# Nanobody substitutions against a nucleotidyltransferase domain-containing protein

Target, from a Planctomycetota bacterium: MVSLDRLPDLLHRELASAFPNRRLLGAWLYGSHATGRARADSDVDVAILFDGPLDPVTLFDTGCRLAAELGVPVDLVDLRRAGGLLRVEATQRGRALVPPTVEADYFITHAVADHAAFAGNRRAATAAMQEKFSAR

Starting nanobody: QVQLVESGGGLVQAGGSLRLSCAASGYTVSNYPHGWYRQAPGKERELVAGIKRRDGTTYYADSVKGRFTISRDNAKNTVYLQMNSLKPEDTAVYYCAAYITKGDPRRYWGQGTQVTVSS

Structure prediction before any mutation:
Amino acid sequence: MVSLDRLPDLLHRELASAFPNRRLLGAWLYGSHATGRARADSDVDVAILFDGPLDPVTLFDTGCRLAAELGVPVDLVDLRRAGGLLRVEATQRGRALVPPTVEADYFITHAVADHAAFAGNRRAATAAMQEKFSAR
Amino acid sequence: QVQLVESGGGLVQAGGSLRLSCAASGYTVSNYPHGWYRQAPGKERELVAGIKRRDGTTYYADSVKGRFTISRDNAKNTVYLQMNSLKPEDTAVYYCAAYITKGDPRRYWGQGTQVTVSS
């Protein structure tokens, strides 16, 4: 298992350097490294929340620099650009890498509520399909 | 030994196209992310295109989006930058970089290839 003890400090330093005019609201380790199912070649998945959306090329480069410093693959994702499932997975099943802010709590509350509404719609659609096939 | 060799640069008229190649040796290109950087005279080196190792998702700077395409050919162990609709402001030395995370983890650079776009 790869040790990630350096991740919070390195992440903070690299993000501050890459996005000096943005404020970090939250960061989460998620995926296989957060659940203990990581393999030797598994990416370290980190979800990032800033006070605005991030330039994707800059975030990609930041992840690559972190990977070189840690000696493991790293994938950084901007939660403001991510879909609802990833937002919920990272914030509900992940591990916080920085103390969450009030703004992060607000973002998480909306992400969870939006996902719950979406999941309910999918269950209703699945039930309607099952009723249709059962009547045959 | 990790080695990156760029080729395909040259002089081209505005509106033209070039394809840059980055031949890699000492590692497998699909195992690591890559980027194309450029450095114009008097400017800092900037990342213009990147490609992830896992699913091959690509990223582009706003100044080149829609005109440049990064890709890789795993059979040839080569990364490409297809540059279309070239402008004089694209004139720069272009560098391929690999972000290696096994053995000696660091960003490895090629020697660079000059691209000059005439008006």
């Amino acid at each position: 298992m790869v040790s990630l003890d350096r991740l919070p400090d390195l992440l903070h330093r690299e993000l501050a350097s890459a996005f000096p005019n943005r404020r970090l609201l939250g960061a989460w380790l998620y995926g296989s490294h957060a659940t203990g199912r990581a393999r030797a070649d598994s990416d370290v998945d980190v979800a990032i929340l800033f006070d605005g959306p991030l330039d994707p090329v800059t975030l990609f480069d930041t992840g690559c620099r972190l990977a070189a410093e840690l000696g493991v693959p790293v994938d950084l994702v901007d939660l403001r650009r991510a879909g609802g499932l990833l937002r919920v997975e990272a914030t509900q099943r992940g591990r916080a890498l920085v103390p969450p802010t009030v703004e992060a709590d607000y973002f998480i509350t909306h992400a969870v509520a939006d996902h719950a509404a979406f999941a309910g719609n999918r269950r209703a659609a699945t039930a309607a399909m099952q009723e249709k096939f059962s009547a045959r | 030994q990790v080695q990156l060799v760029e080729s395909g640069g040259g002089l081209v008229q505005a509106g033209g196209s070039l394809r840059l190649s980055c031949a890699a040796s000492g590692y497998t290109v699909s195992n690591y992310p890559h980027g194309w950087y450029r450095q114009a005279p008097g400017k800092e080196r900037e990342l213009v295109a990147g490609i992830k190792r896992r699913d091959g998702t690509t990223y582009y700077a706003d100044s080149v989006k829609g005109r440049f395409t990064i890709s890789r050919d795993n059979a040839k162990n080569t990364v490409y930058l297809q540059m279309n609709s070239l402008k004089p402001e694209d004139t720069a030395v272009y560098y391929c970089a690999a972000y290696i995370t096994k053995g000696d983890p660091r960003r490895y650079w090629g020697q660079g290839t000059q691209v000059t776009v005439s008006s």

The site combined a helical face (Pro56, Val57, Phe60, Asp61, Cys64, Ala67, Ala68), the adjoining stretch from Gly71 to Asp75, and an acidic patch around Asp41, Asp43 and Asp45. Numbering is sequential along each chain and follows no antibody scheme.

All structures and binding outcomes here were computed, not measured. Each candidate was built from and compared with the parent, the best design up to that point. Substitutions always refer to the nanobody.

## 1. Positions 34 and 54

Changing histidine 34 to phenylalanine in CDR1 and arginine 54 to tyrosine in CDR2 decreased predicted affinity. Arg54 had formed salt bridges with the target's Asp43, Asp45 and Asp75, whereas the neutral tyrosine only rested against Asp43. Either residue at 34 just grazed the target's Phe60. Losing a positive charge beside the acidic patch was the likelier cause, though neither substitution was tested alone.

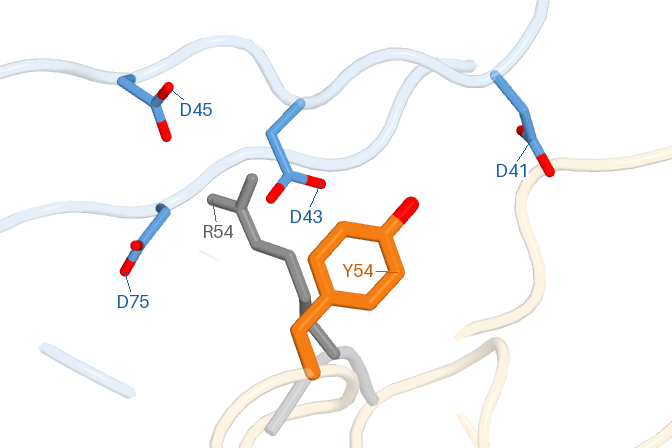
Arginine 54 to tyrosine near target Asp41, Asp43, Asp45 and Asp75, with the old side chain gray, the new one orange and the target's residues blue. Throughout, dashed lines are the polar contacts of just the one model drawn; some don't hold up in repeat predictions, and the text doesn't count them.

## 2. Position 50

With glycine 50 to aspartate in CDR2, the nanobody was predicted to bind far worse. Gly50 had lightly touched the target's Phe60, and the variant could not be placed reliably on the target. A carboxylate probably suited neither that aromatic ring nor the nearby target Asp61, and space may have been short.

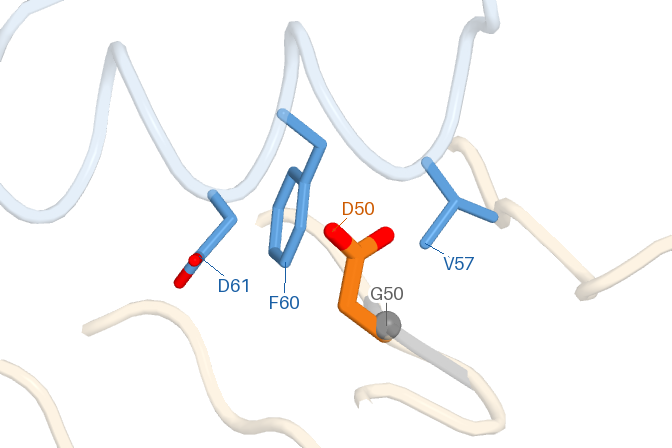
Glycine 50 to aspartate, overlaid on the parent's pose beside target Val57, Phe60 and Asp61.

## 3. Positions 34 and 106

Histidine 34 to leucine, combined with arginine 106 to methionine in CDR3, gave what was expected to be a much weaker binder. No dependable binding arrangement emerged. His34 and Arg106 had only brushed the target's Phe60 and Ala68, respectively, so their contacts did not explain the drop.

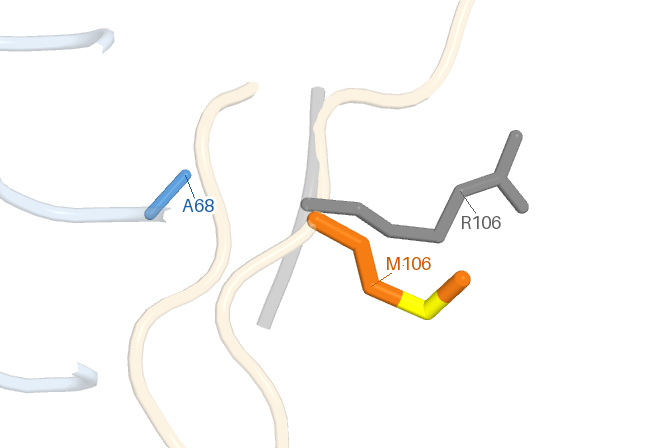
Arginine 106 to methionine, overlaid on the parent's pose near target Ala68.

## 4. Position 51

Predicted affinity was essentially unchanged by isoleucine 51 to leucine in CDR2. These similar hydrophobic residues both made marginal contact with the target's Phe60. The nanobody's Arg54 lost its salt bridge to target Asp45 at no evident cost. The parent was retained.

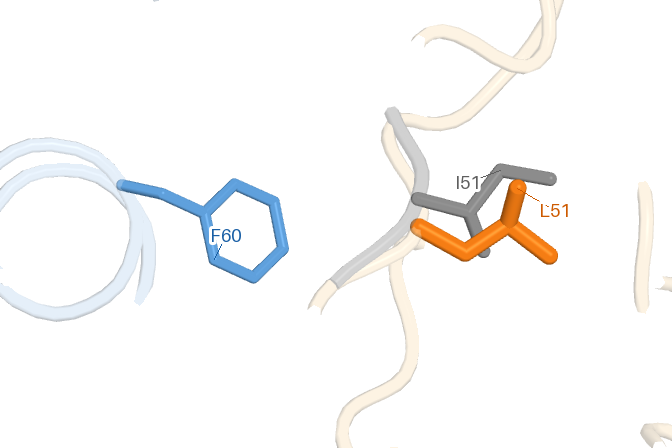
Isoleucine 51 to leucine near target Phe60.

## 5. Positions 33 and 106

The candidate carrying proline 33 to lysine in CDR1 and arginine 106 to lysine was predicted to bind worse. Lys33 kept proline's contacts with the target's Phe60 and Cys64, adding a hydrogen bond to the Val74 backbone and a salt bridge to Asp75. Lys106 had no consistent partner, and the nanobody's Tyr59 lost target Val57. The new polar contacts may not have repaid the cost of stripping water from lysine, but the two substitutions could not be separated.

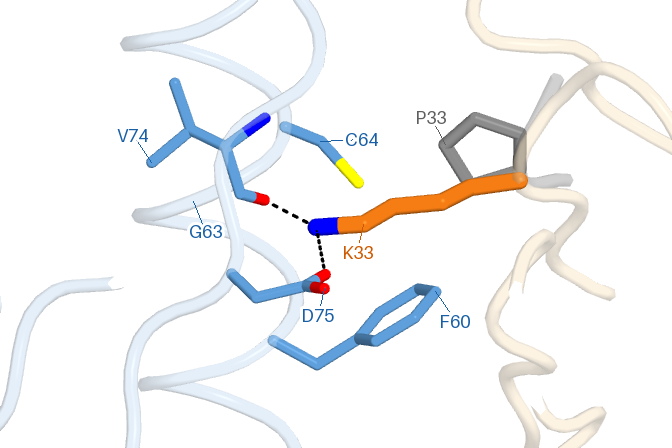
Proline 33 to lysine among target Phe60, Gly63, Cys64, Val74 and Asp75.

## 6. Position 59

Tyrosine 59 to aspartate in CDR2 left predicted affinity about the same. The tyrosine had lain against the target's Pro56, Val57 and Phe60, and the shorter aspartate still reached Pro56 and Val57. An aromatic ring thus appeared dispensable here, but the parent remained in place.

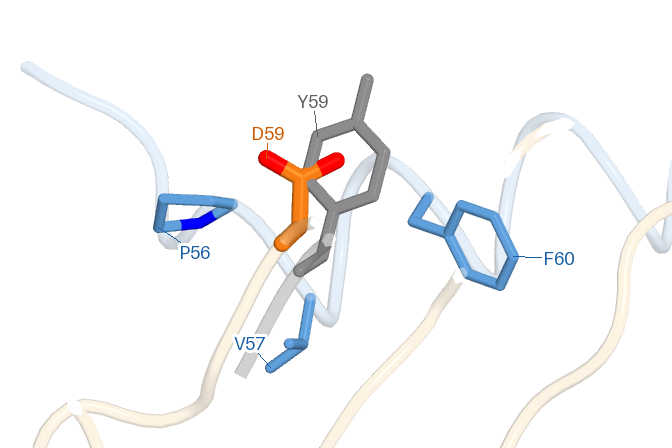
Tyrosine 59 to aspartate beside target Pro56, Val57 and Phe60.

## 7. Positions 99 and 106

Predicted affinity increased with tyrosine 99 to isoleucine and arginine 106 to glycine, both in CDR3. Tyr99 had touched the target's Cys64 and hydrogen-bonded to Asp61. Ile99 gave up that bond but covered Cys64, Ala67 and Ala68, small nonpolar residues suited to a compact hydrophobic partner. Gly106 skimmed Ala68 as arginine had, and the nanobody's Thr101 gained contact with target Pro73. Better packing, a freer loop or both could have been responsible. This candidate became the parent.

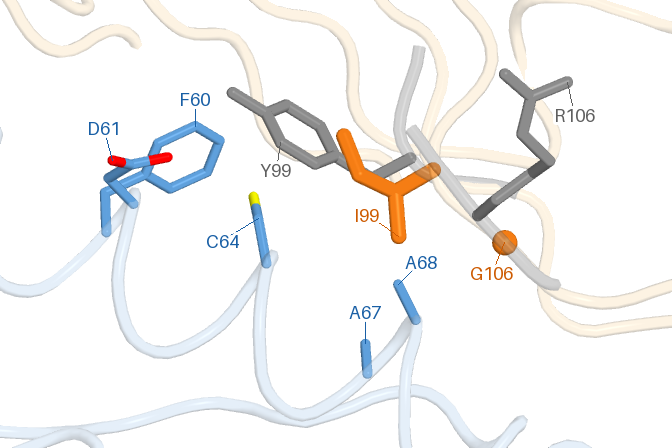
Tyrosine 99 to isoleucine and arginine 106 to glycine, with target Phe60, Asp61, Cys64, Ala67 and Ala68.

## 8. Positions 99 and 101

Isoleucine 99 to leucine and threonine 101 to phenylalanine, both in CDR3, sharply decreased predicted affinity. Leu99 held the target's Cys64 and Ala68 but lost Ala67. Phe101 met the same target residues as threonine (Ala67, Gly71, Val72 and Pro73), so its bulk brought no new partners. Crowding, or the loss of β-branched residues that restrain the backbone, may have spoiled the fit.

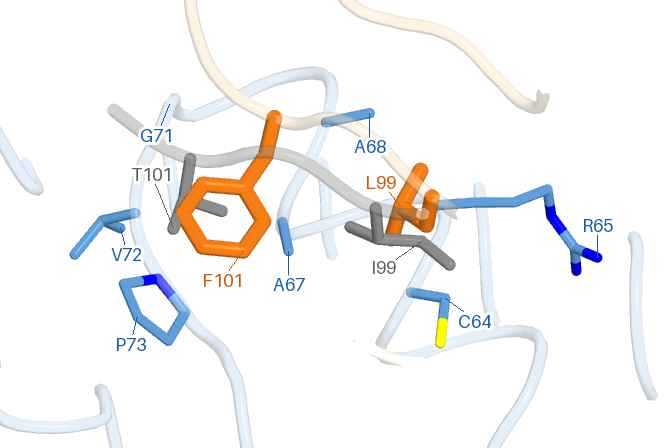
Isoleucine 99 to leucine and threonine 101 to phenylalanine, with target Cys64, Arg65, Ala67, Ala68 and Gly71 to Pro73.

## 9. Position 59

A much weaker binder was expected from tyrosine 59 to tryptophan. Tyrosine had fitted against the target's Pro56, Val57 and Phe60, but the variant's placement was uncertain. Since the smaller aspartate had been tolerated, the double ring was probably too large.

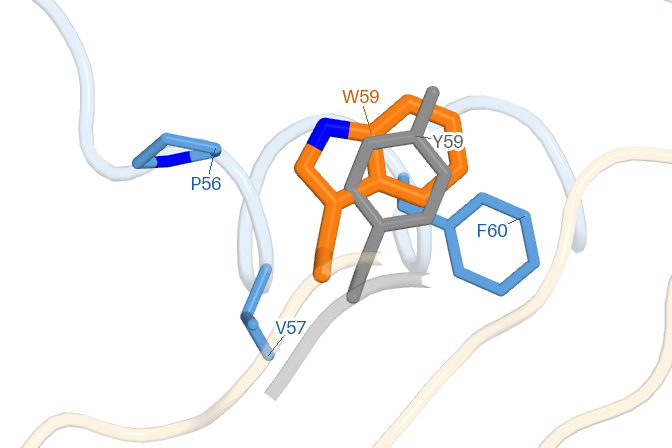
Tyrosine 59 to tryptophan near target Pro56, Val57 and Phe60.

## 10. Position 33

After proline 33 to asparagine, the nanobody was predicted to bind better. In this parent, Pro33 contacted only the target's Phe60, while Asn33 reached Cys64 as well. The nanobody's Arg107 also came against target Arg65. Lysine had touched Phe60 and Cys64 too, so the benefit may have come from asparagine's compact, neutral side chain and its effect on CDR1 shape. Asn33 was carried forward.

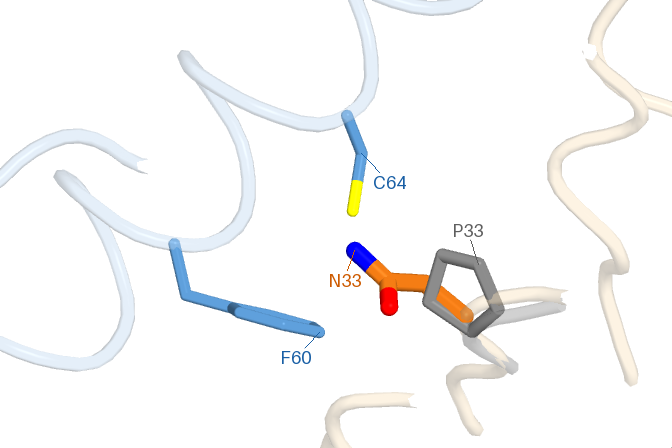
Proline 33 to asparagine beside target Phe60 and Cys64.

## 11. Position 30

Serine 30 to glutamate in CDR1 increased predicted affinity. Neither residue made lasting contact with the target, and the nanobody's Arg54 lost its interactions with target Asp43 and Asp45. The contacts did not account for the gain, which may have been indirect. The new parent included Glu30.

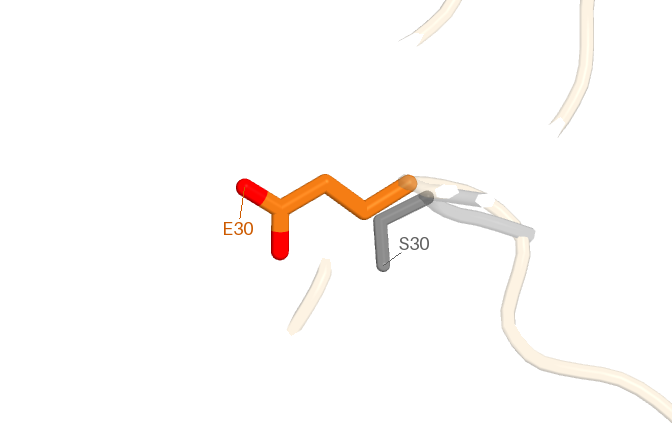
Serine 30 to glutamate, with no target residue close enough to be drawn.

## 12. Positions 50 and 99

Together, glycine 50 to glutamine and isoleucine 99 to valine were predicted to make binding far worse. Val99 preserved the contacts with the target's Cys64, Ala67 and Ala68. Gln50 pressed against target Phe60, which glycine had only grazed, and so did the nanobody's Lys52. Meanwhile, framework residues Tyr37 and Leu47 lost their packing against target Asp61. Glutamine may have wedged the surfaces apart, although a cost from the smaller valine could not be excluded.

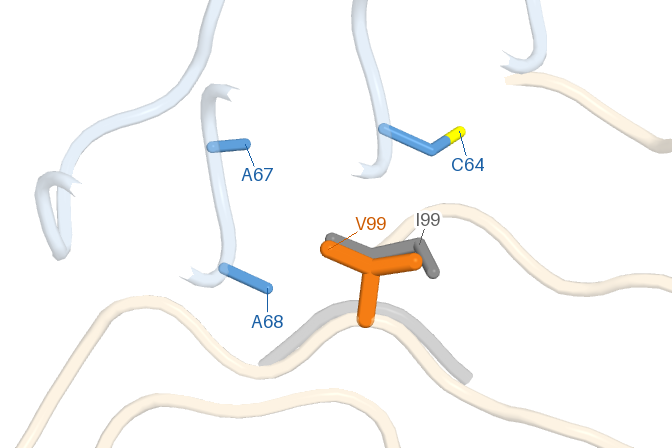
Isoleucine 99 to valine against target Cys64, Ala67 and Ala68.

## 13. Position 50

Glycine 50 to alanine produced a candidate expected to be a weaker binder. The added methyl group met the target's Phe60, as did the nanobody's Lys52, but Tyr59 lost target Pro56 and Val57, and Ile99 lost Ala67. Even a minimal side chain seemed to shift the nanobody on the helix, consistent with the larger penalties in the aspartate and glutamine candidates.

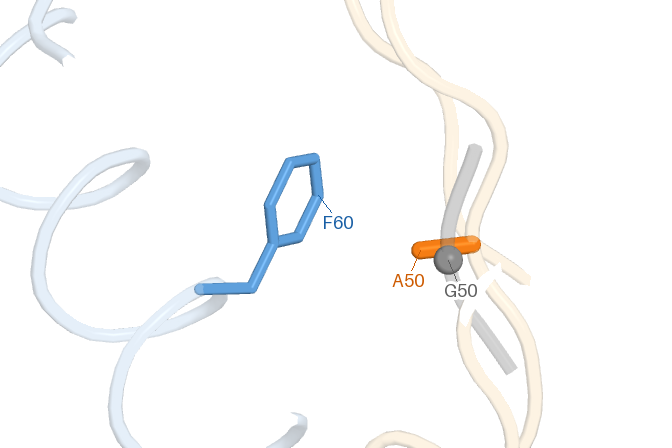
Glycine 50 to alanine beside target Phe60.

## 14. Positions 53 and 59

Predicted affinity decreased steeply with arginine 53 to asparagine and tyrosine 59 to serine, both in CDR2. Arg53 had formed a salt bridge with the target's Asp43, hydrogen-bonded to the Asp41 backbone and leaned on Pro73. The short, neutral asparagine kept none of these, and Ser59 scarcely reached target Pro56, Val57 and Phe60.

The nanobody's Arg54 regained Asp43, but Asn33 lost target Cys64, and Ile99 lost Ala67 and Ala68. The earlier tolerance of aspartate at 59 pointed toward Arg53 as the greater loss, without establishing it.

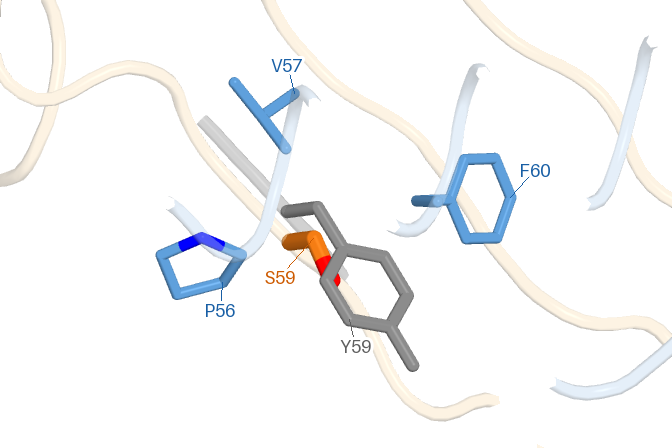
Tyrosine 59 to serine near target Pro56, Val57 and Phe60.

## 15. Positions 34 and 53

The pairing of histidine 34 to leucine with arginine 53 to valine was predicted to bind much worse. Leu34, like histidine, only brushed the target's Phe60. Val53 lacked the reach and charge to engage target Asp41, Asp43 and Pro73. Again the nanobody's Arg54 took up Asp43 while Ile99 lost Ala67 and Ala68, suggesting that Arg53 helped hold the whole interface in position. Leu34 had also appeared in candidate 3 and may have shared the blame.

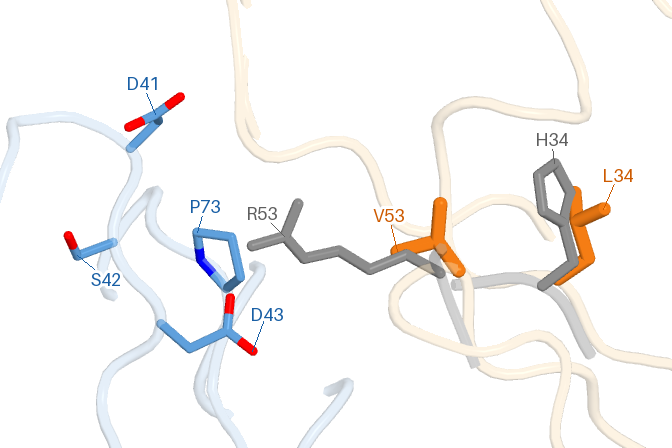
Arginine 53 to valine and histidine 34 to leucine, with target Asp41, Ser42, Asp43 and Pro73.

## 16. Position 33

Asparagine 33 to isoleucine caused a large decrease in predicted affinity. Ile33 stayed against the target's Phe60 but lost Cys64, and the nanobody's Tyr59 lost target Val57. Although the surface was nonpolar, branching close to the backbone may have given isoleucine an unsuitable shape.

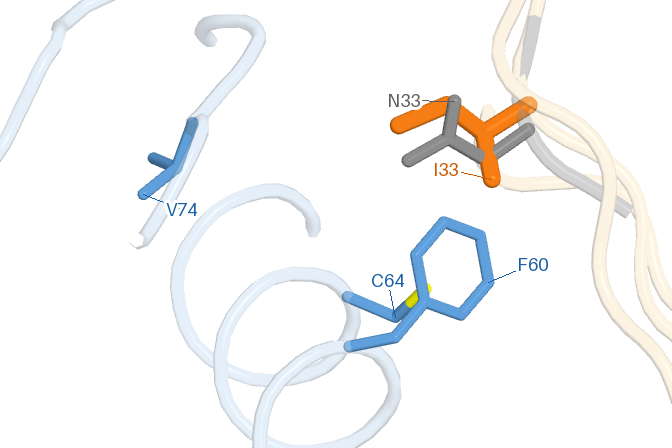
Asparagine 33 to isoleucine near target Phe60, Cys64 and Val74.

## 17. Positions 33 and 106

With asparagine 33 to isoleucine and glycine 106 to threonine, the nanobody was expected to be a far weaker binder. Asn33 had contacted the target's Phe60 and Cys64, and Gly106 had skimmed Ala68, but the variant yielded no trustworthy complex. Ile33 alone had already been very costly in the predictions, so threonine's contribution was unclear.

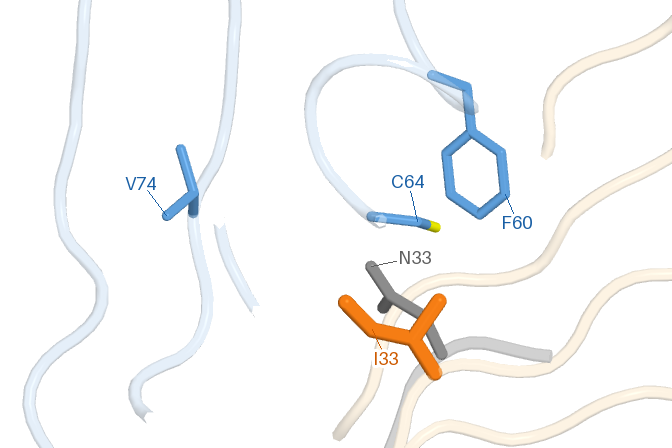
Asparagine 33 to isoleucine in this candidate, with target Phe60, Cys64 and Val74.

## The resulting design

Candidate 11 was the best overall, combining serine 30 to glutamate, proline 33 to asparagine, tyrosine 99 to isoleucine and arginine 106 to glycine. It was predicted to bind far better than the starting nanobody, with a confidently modelled interface.

Final sequence: QVQLVESGGGLVQAGGSLRLSCAASGYTVENYNHGWYRQAPGKERELVAGIKRRDGTTYYADSVKGRFTISRDNAKNTVYLQMNSLKPEDTAVYYCAAIITKGDPGRYWGQGTQVTVSS

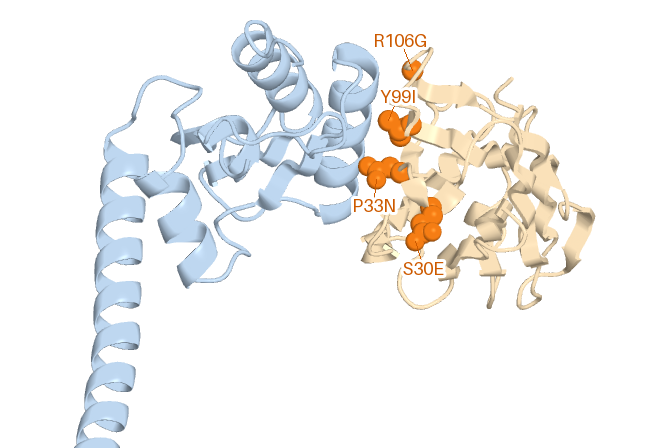
The final complex, with the target pale blue, the nanobody pale orange and side chains that differ from the start as orange spheres.

## What the target wants from a binder

Along the helix, the predictions favored compact side chains: Asn33 against the target's Phe60 and Cys64, Ile99 over Cys64, Ala67 and Ala68, and Thr101 against Ala67 and Gly71 to Pro73. The nanobody's Leu47 and Tyr59 covered the end around target Val57, with aspartate tolerated at 59. Glycine was preferred at 50, apparently leaving room for Phe60.

The acidic residues called for long, positive partners. Arg53 engaged the target's Asp43 and the Asp41 backbone, Lys52 paired with Asp75, and Arg54, whose partners varied, finished on Asp41. Target Asp61 took a salt bridge from Arg107 and a hydrogen bond from Tyr37, neither of which was substituted. Glu30 and Gly106 belonged to the favored design despite little or no target contact.

The predictions argued against any tested side chain at 50, isoleucine at 33 and tryptophan at 59. Less certainly, because these came in pairs, they disfavored removing Arg53 or Arg54, replacing His34 and enlarging Thr101. Extra contacts were not worth pursuing when they displaced the rest of the interface.